A tryptophan on a β-strand, with a leucine and a lysine nearby, was the most distinctive residue of this site on a DUF3577 domain-containing protein from Gammaproteobacteria.

Target sequence: MNPTFDETTYFDLHITGLGYLNRIREVKLKKGESFLACDIAALNGPTDCAEYRRFDVRVTGEDAQVLVRRCARAVELDRKVLVGFRLGDPWVDTFTYSKGINQGQLGVSFKARLLLLNWIKIDGVLVHKREPSNQDSLKSEATTQPVNAAPPSPEEDFAF

The starting design was a helical minibinder of 87 residues: GPRSRRLREYYREFPGYSPAQVRLMFRMATAPHTANERIVIRAFKRAERRPDRDDDDVFDAYYQLEDALEAGASEAELRALVRELLN

Backbone model:
């Protein structure tokens, strides 16, 4: 049974977790296009020996882009921005260290797309939480997936 | 106290996480930056202010300094790395 021929579908290769959001930046492409990027230091491992797994992510979700830009002031002020995230399409890039004790050695960067932010805390204060979908209520109705937040207004970009 | 109230609010906000996970999240979210973290933060802010900054140098420095922080590098080691990587 096929969806419509016009519909694009994707395989879900997702990573969900929580971590610190830093280094919000615009990345310029050769043709003058740009995309929003940031770093996520995700918590990994057992709670008594947790470590960071760092991701360099392209912010692709439209709502996620608005939210990441709203965090820019907090990051600039050295506030701790903790987020719950869903990443997609992970891949690995390599680079060669150009300076320092590791000069000439191979470094590894985990890359992914930031698809959405489930919640945001700044210095421990909740500033955003995405409403969960009601999965039980849709088994008897043929409706589109519910969205748990109203579409954001594009006319007003502001910091948290 | 106020910290205890904030921790209890954390538990209510994250019912799908274990108590140990919530306590770790709370500590990390509310702890002030360490002195070593501030060294790295200041270094990146200085580097980003340079209009002629090579983006590859910033990228290389980011990974090396963050690895050093996670590994528990001393203040002296971090300052030496900053000088070498972002000078």
């Amino acid at each position: 049974m096929n969806p419509t021929f016009d519909e694009t579908t994707y395989f879900d290769l997702h990573i969900t977790g929580l971590g610190y959001l830093n280094r919000i930046r615009e990345v310029k492409l050769k043709k003058g296009e740009s995309f929003l990027a940031c770093d996520i230091a995700a918590l990994n491992g057992p709670t008594d020996c947790a470590e960071y797994r760092r991701f360099d992510v392209r912010v692709t979700g439209e709502d996620a882009q608005v939210l990441v830009r709203r965090c820019a002031r907090a990051v600039e002020l050295d506030r701790k921005v903790l987020v719950g995230f869903r990443l997609g399409d992970p891949w690995v890039d390599t680079f060669t260290y150009s300076k320092g004790i590791n000069q000439g050695q191979l470094g590894v960067s985990f890359k992914a797309r930031l698809l959405l932010l489930n919640w945001i805390k700044i210095d421990g204060v909740l500033v955003h939480k995405r409403e969960p979908s009601n999965q039980d209520s849709l088994k008897s109705e043929a409706t589109t997936q519910p969205v748990n937040a109203a579409p954001p207004s594009p006319e007003e970009d502001f910091a948290f | 106290g106020p910290r205890s109230r904030r921790l209890r609010e954390y538990y209510r906000e994250f019912p799908g996480y274990s108590p140990a996970q919530v306590r770790l999240m709370f500590r990390m979210a509310t702890a002030p930056h360490t002195a070593n973290e501030r060294i790295v933060i200041r270094a990146f802010k200085r580097a980003e202010r340079r209009p002629d900054r090579d983006d590859d140098d910033v990228f290389d420095a980011y990974y090396q300094l963050e690895d050093a922080l996670e590994a528990g590098a001393s203040e002296a080691e971090l300052r030496a790395l900053v000088r070498e990587l972002l000078n």

All structures were modelled, so every effect on binding is a prediction rather than a measurement.

At the outset, the binder's helix 1 and the following loop lay against that tryptophan, W119, and the lysine, K121. Helix 2 covered target L18, Y20 and L43, helix 3 faced target E76 and D78, and helix 4 ran past target R54, F95 and Y97. Each round compared a variant with the parent, the best design up to that point.

Round 1 paired A20L with L24M in helix 2, and predicted binding was weaker. Binder A20 had rested on target T47, while L24 only grazed T47 and A50. The variant could not be placed reliably, so crowding by the larger leucine was no more than a possible cause. The parent was retained.

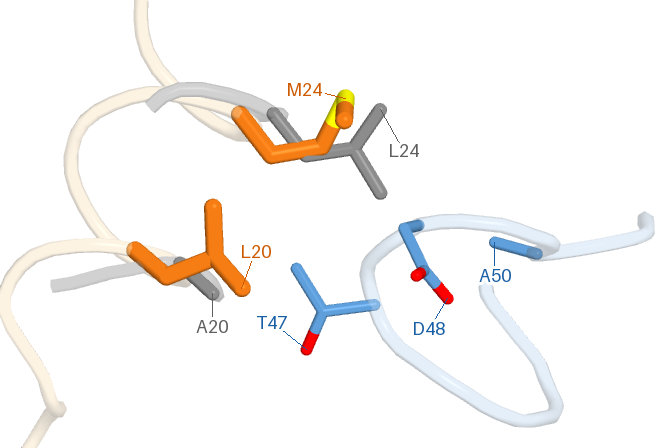
A20L and L24M near target T47, D48 and A50, with old side chains in gray, new ones in orange and target residues in blue. Each close-up shows one of several predicted models, with close polar atoms joined by dashes; some don't hold up in repeat predictions, and the text doesn't count them.

Round 2 combined F14M, in the loop after helix 1, with A29M in helix 2, and predicted affinity increased greatly. Binder M14 kept the phenylalanine's contacts with target W119 and K121. A29 had offered only a backbone hydrogen bond to target Y20, whereas M29 nestled among target Y20, K80, L82 and K121 through G124. Binder Y17 also gained packing and a hydrogen bond with target W119. Added burial plausibly helped, though neither mutation was tested alone. Both were carried forward.

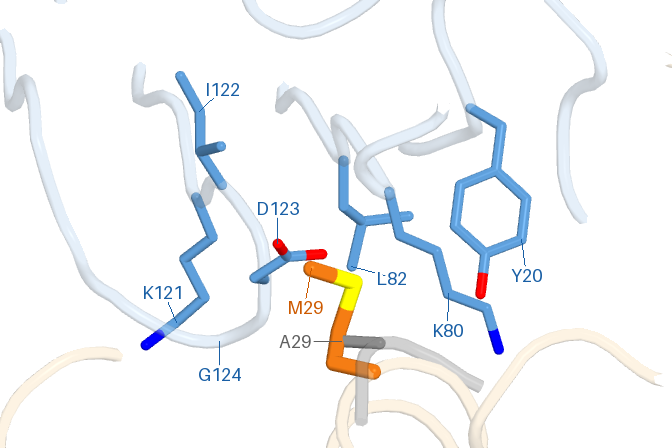
A29M among target Y20, K80, L82 and K121 through G124.

Round 3 made M25I in helix 2, and the modelled interface improved. The methionine had touched target L18, L82 and W119; the isoleucine kept only the leucines. A compact, branched side chain may suit this aliphatic patch because it loses less freedom on burial. This variant became the parent.

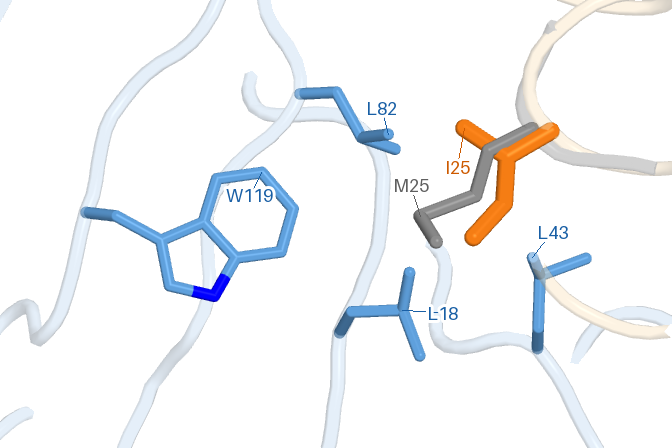
M25I beside target L18, L43, L82 and W119.

In round 4, A31E in the loop after helix 2 and K45I in helix 3 were predicted to destabilize the complex severely. Binder E31 preserved the backbone hydrogen bond to target K80. I45 still touched target D78 but lost the lysine's salt bridge to it and the hydrogen bond to the backbone of target E76. Removing a positive charge and adding a negative one near this acidic patch could each have hurt. Neither was kept.

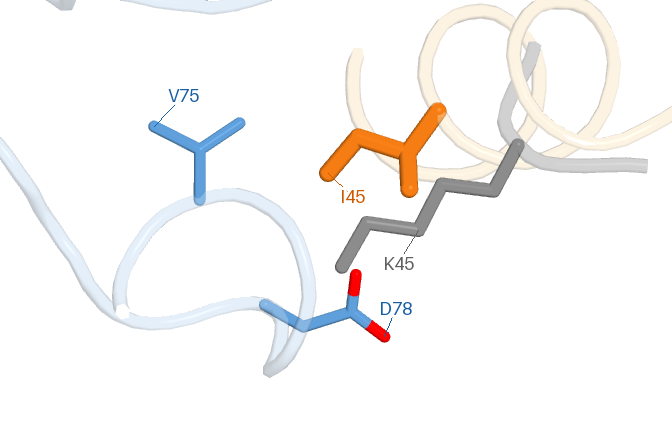
K45I near target V75 and D78, with the old binder laid onto the new pose.

Round 5 introduced Y17E in the loop before helix 2 and F59M in helix 4, and predicted binding was far weaker. Binder Y17 had packed against and hydrogen-bonded to target W119, and binder F59 had leaned on target F95. Losing either ring may have mattered, but there was no trustworthy pose to show what replaced those contacts. The parent stood.

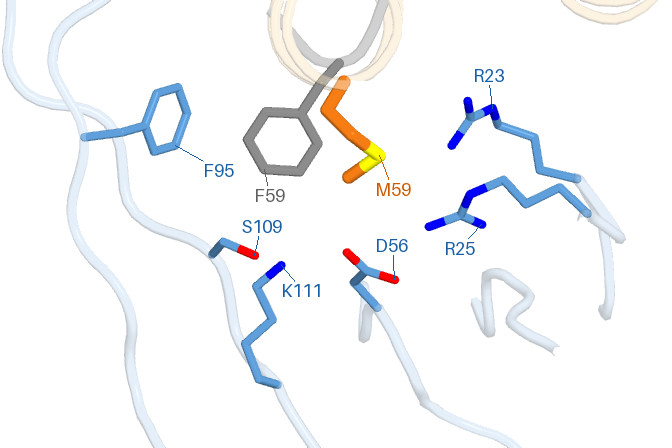
F59M with target residues including R23, F95 and S109.

Round 6 brought H33Y in the loop after helix 2 together with F59R in helix 4, and predicted affinity increased. Binder Y33 kept the histidine's hydrogen bond to the backbone of target D78 and its contact with K80, and added packing against D78. R59 still lay on target F95, so a ring there appeared dispensable. Binder Q64 also gained hydrogen bonds to the backbone of target I101 and N102. The credit could not be divided, and both mutations passed into the parent.

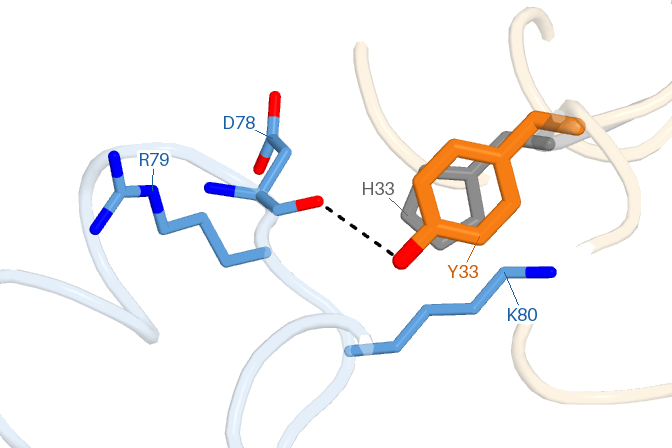
H33Y beside target D78, R79 and K80.

With Q21E and M29F in helix 2, round 7 saw the modelled interface deteriorate sharply. Binder E21 stayed on target T47. F29 kept most of the methionine's neighbors but lost target Y20, and the salt bridge from binder E66 to target R54 disappeared. A rigid ring may have fitted poorly, or the new charge may have been unwelcome. The pair was dropped.

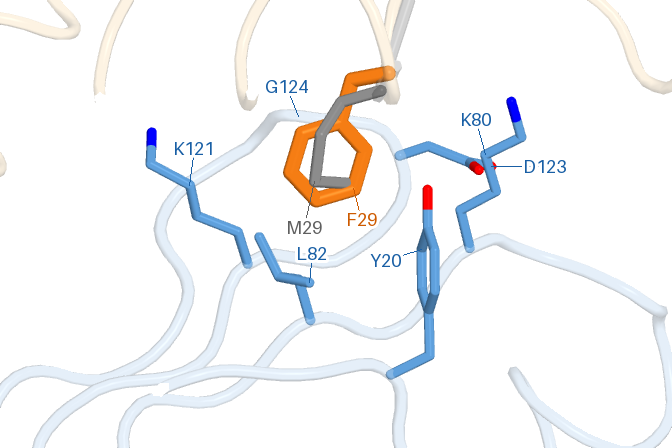
M29F among target Y20, K80, L82, K121, D123 and G124.

Round 8 placed Q64L and E70F in helix 4, and predicted binding was stronger. Binder L64 gave up the glutamine's hydrogen bonds to the target backbone but remained against target Y97 and N102. F70 exchanged a salt bridge with target R54 for packing against target Y52. The pose shifted, and binder E66 gained a hydrogen bond to target N22. Nonpolar contact seemed to outweigh the lost polar bonds, for which water competes. Both mutations were adopted.

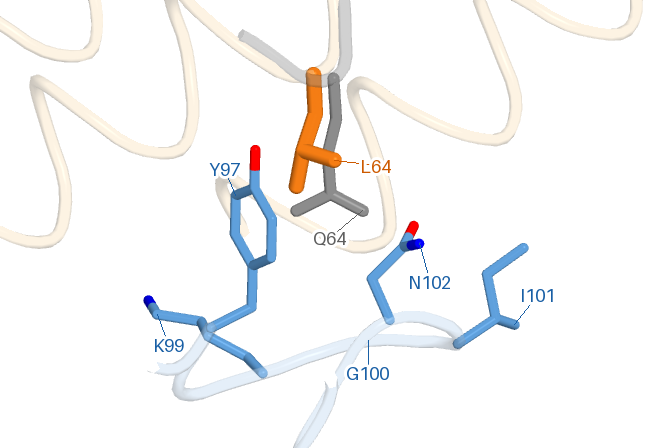
Q64L beside target Y97 and K99 through N102.

Round 9 tried Y17L in the loop before helix 2 with R59W in helix 4, and predicted affinity decreased. In a shifted pose, binder residue 17 left target W119 for L18, and residue 59 left target F95 for R23. As in round 5, the result was consistent with a useful tyrosine at 17, but position 59 had changed both times. The parent was unchanged.

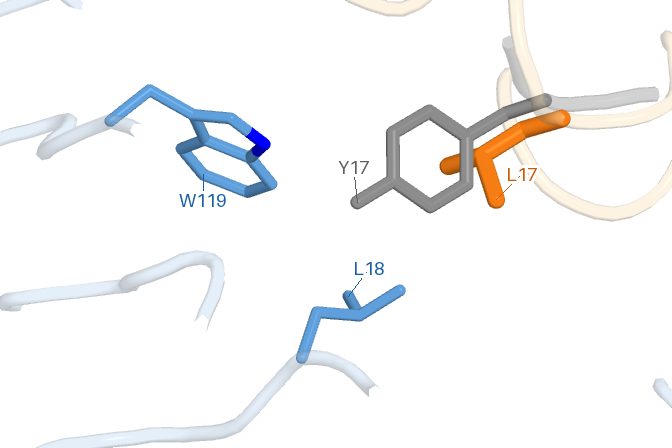
Y17L near target L18 and W119.

In round 10, M28W in helix 2 and Y63E in helix 4 were predicted to destabilize the complex greatly. Binder W28 retained the methionine's contacts and added target Y52. E63 formed a salt bridge with target R54 but surrendered the tyrosine's packing against target R54, F95 and S109 and its hydrogen bond to S109. The pose moved, and either extra bulk at 28 or the missing ring at 63 could have been responsible. Both were discarded.

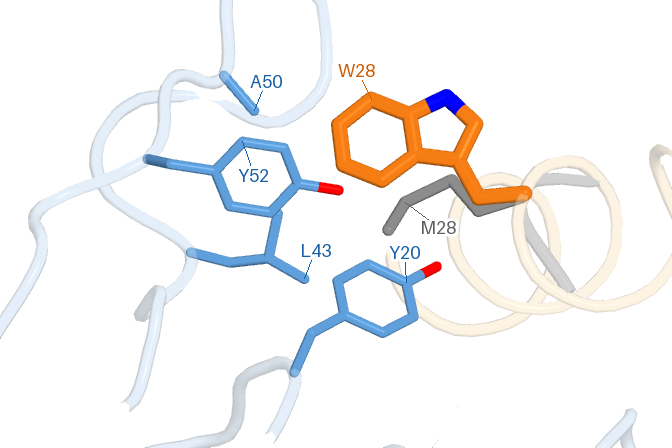
M28W beside target Y20, L43, A50 and Y52.

Round 11 tested E13D in helix 1 with D57N in helix 4, and predicted binding was about the same. The shorter D13 kept the salt bridge to target K121 but lost a backbone hydrogen bond to target K129. Neutral N57 forfeited the salt bridge to target K99, suggesting that this charge pair contributed little. The parent stayed.

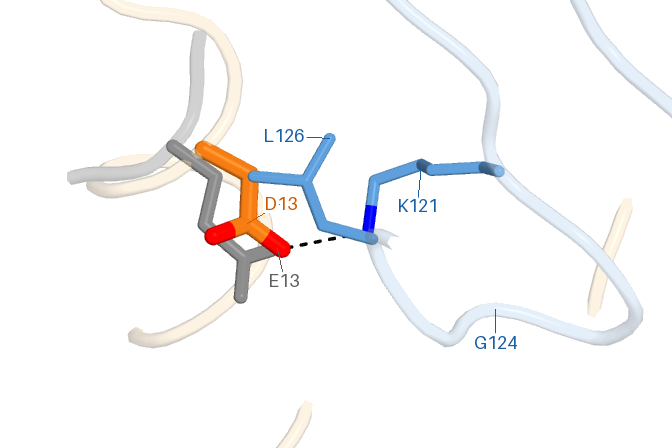
E13D near target K121, G124 and L126.

Round 12 put K45I and R49H into helix 3, and the modelled interface deteriorated badly. The new side chains still touched the acidic patch, and H49 hydrogen-bonded to target E76, but the original salt bridges to target D78 and E76 were gone. New bridges from binder R38 and R42 to D78 apparently did not compensate. Together with round 4, this implicated the loss of K45 without isolating it. The variant was set aside.

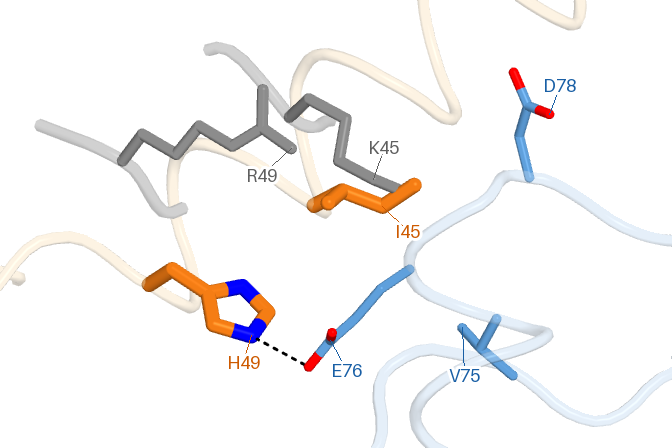
K45I and R49H facing target V75, E76 and D78.

Round 13 made M29V alone in helix 2, and predicted affinity was essentially unchanged. Valine reached only target L82 and G124, so the methionine's wider contacts appeared to add little, a caution against crediting round 2 to their extent. The parent kept M29.

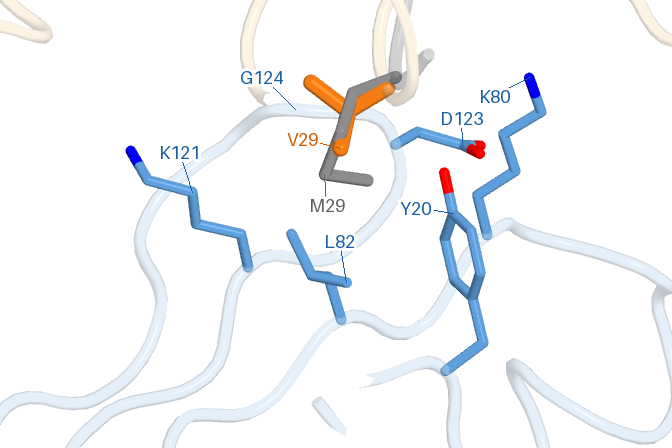
M29V among target Y20, K80, L82, K121, D123 and G124.

Round 14 joined Y10F in helix 1 to M29Q in helix 2, and the modelled interface held roughly level. Binder F10 stayed against target K121 and G124 but lost the hydrogen bond to the G124 backbone. Q29 touched target L82 and G124 and hydrogen-bonded to target Y20 and the backbone of K80 and G124, perhaps offsetting its reduced packing. Neither mutation was taken up.

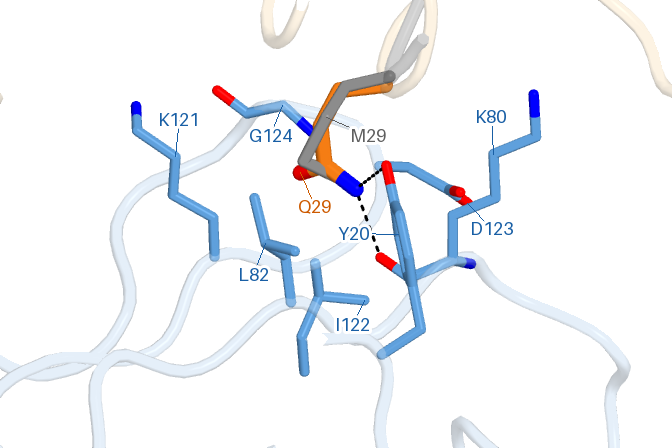
M29Q among target Y20, K80, L82 and K121 through G124.

Round 15 combined E13D in helix 1 with P15Y in the following loop, and predicted binding was much weaker. Binder P15 had only brushed target K129, and Y15 lay against target N118. This time D13 made no lasting contact, losing the salt bridge to target K121. Because E13D had been tolerated in round 11, removal of a loop-stiffening proline was the likelier cause, alone or in combination. The parent was retained.

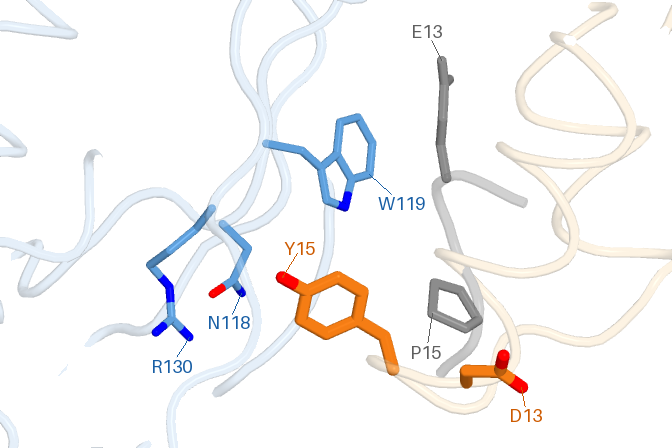
E13D and P15Y near target N118, W119 and R130, with the old binder laid onto the new pose.

The best design was the parent from round 8, carrying F14M, M25I, A29M, H33Y, F59R, Q64L and E70F. Its interface was modelled with confidence, and its predicted binding was far stronger than that of the start.

Final sequence: GPRSRRLREYYREMPGYSPAQVRLIFRMMTAPYTANERIVIRAFKRAERRPDRDDDDVRDAYYLLEDALFAGASEAELRALVRELLN

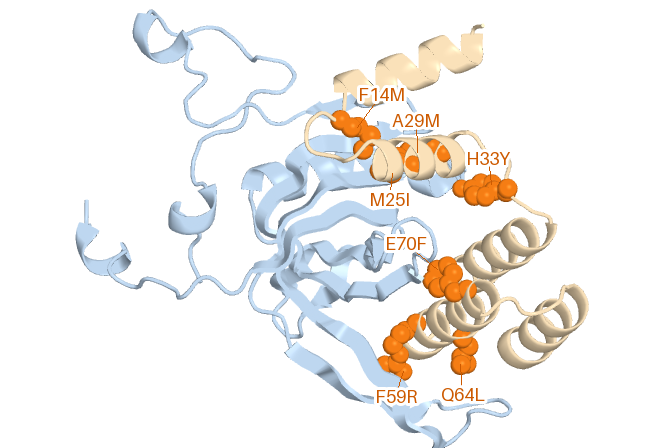
The final complex, with the target in pale blue, the binder in pale orange and side chains that differ from the start as orange spheres.

Overall, the predictions favored a mostly nonpolar helix 2, with binder I25 on target L18 and L82 and binder M28 on target Y20 and L43. Position 29 accepted methionine, valine or glutamine, all touching target L82 and G124. Around this center, the preferred designs set M14 and Y17 against target W119, an acid at 13 against target K121, and Y33, K45 and R49 against the acidic patch of target E76 and D78. Helix 4 fared best with R59 and Y63 on target F95, L64 on target Y97 and F70 on target Y52.

The predictions argued against stripping positive charge from helix 3, replacing binder P15, Y17 or Y63, enlarging A20, putting rings at 28 or 29, or adding acids at 21 or 31. Each of those warnings came from paired mutations, so the individual penalties remained uncertain.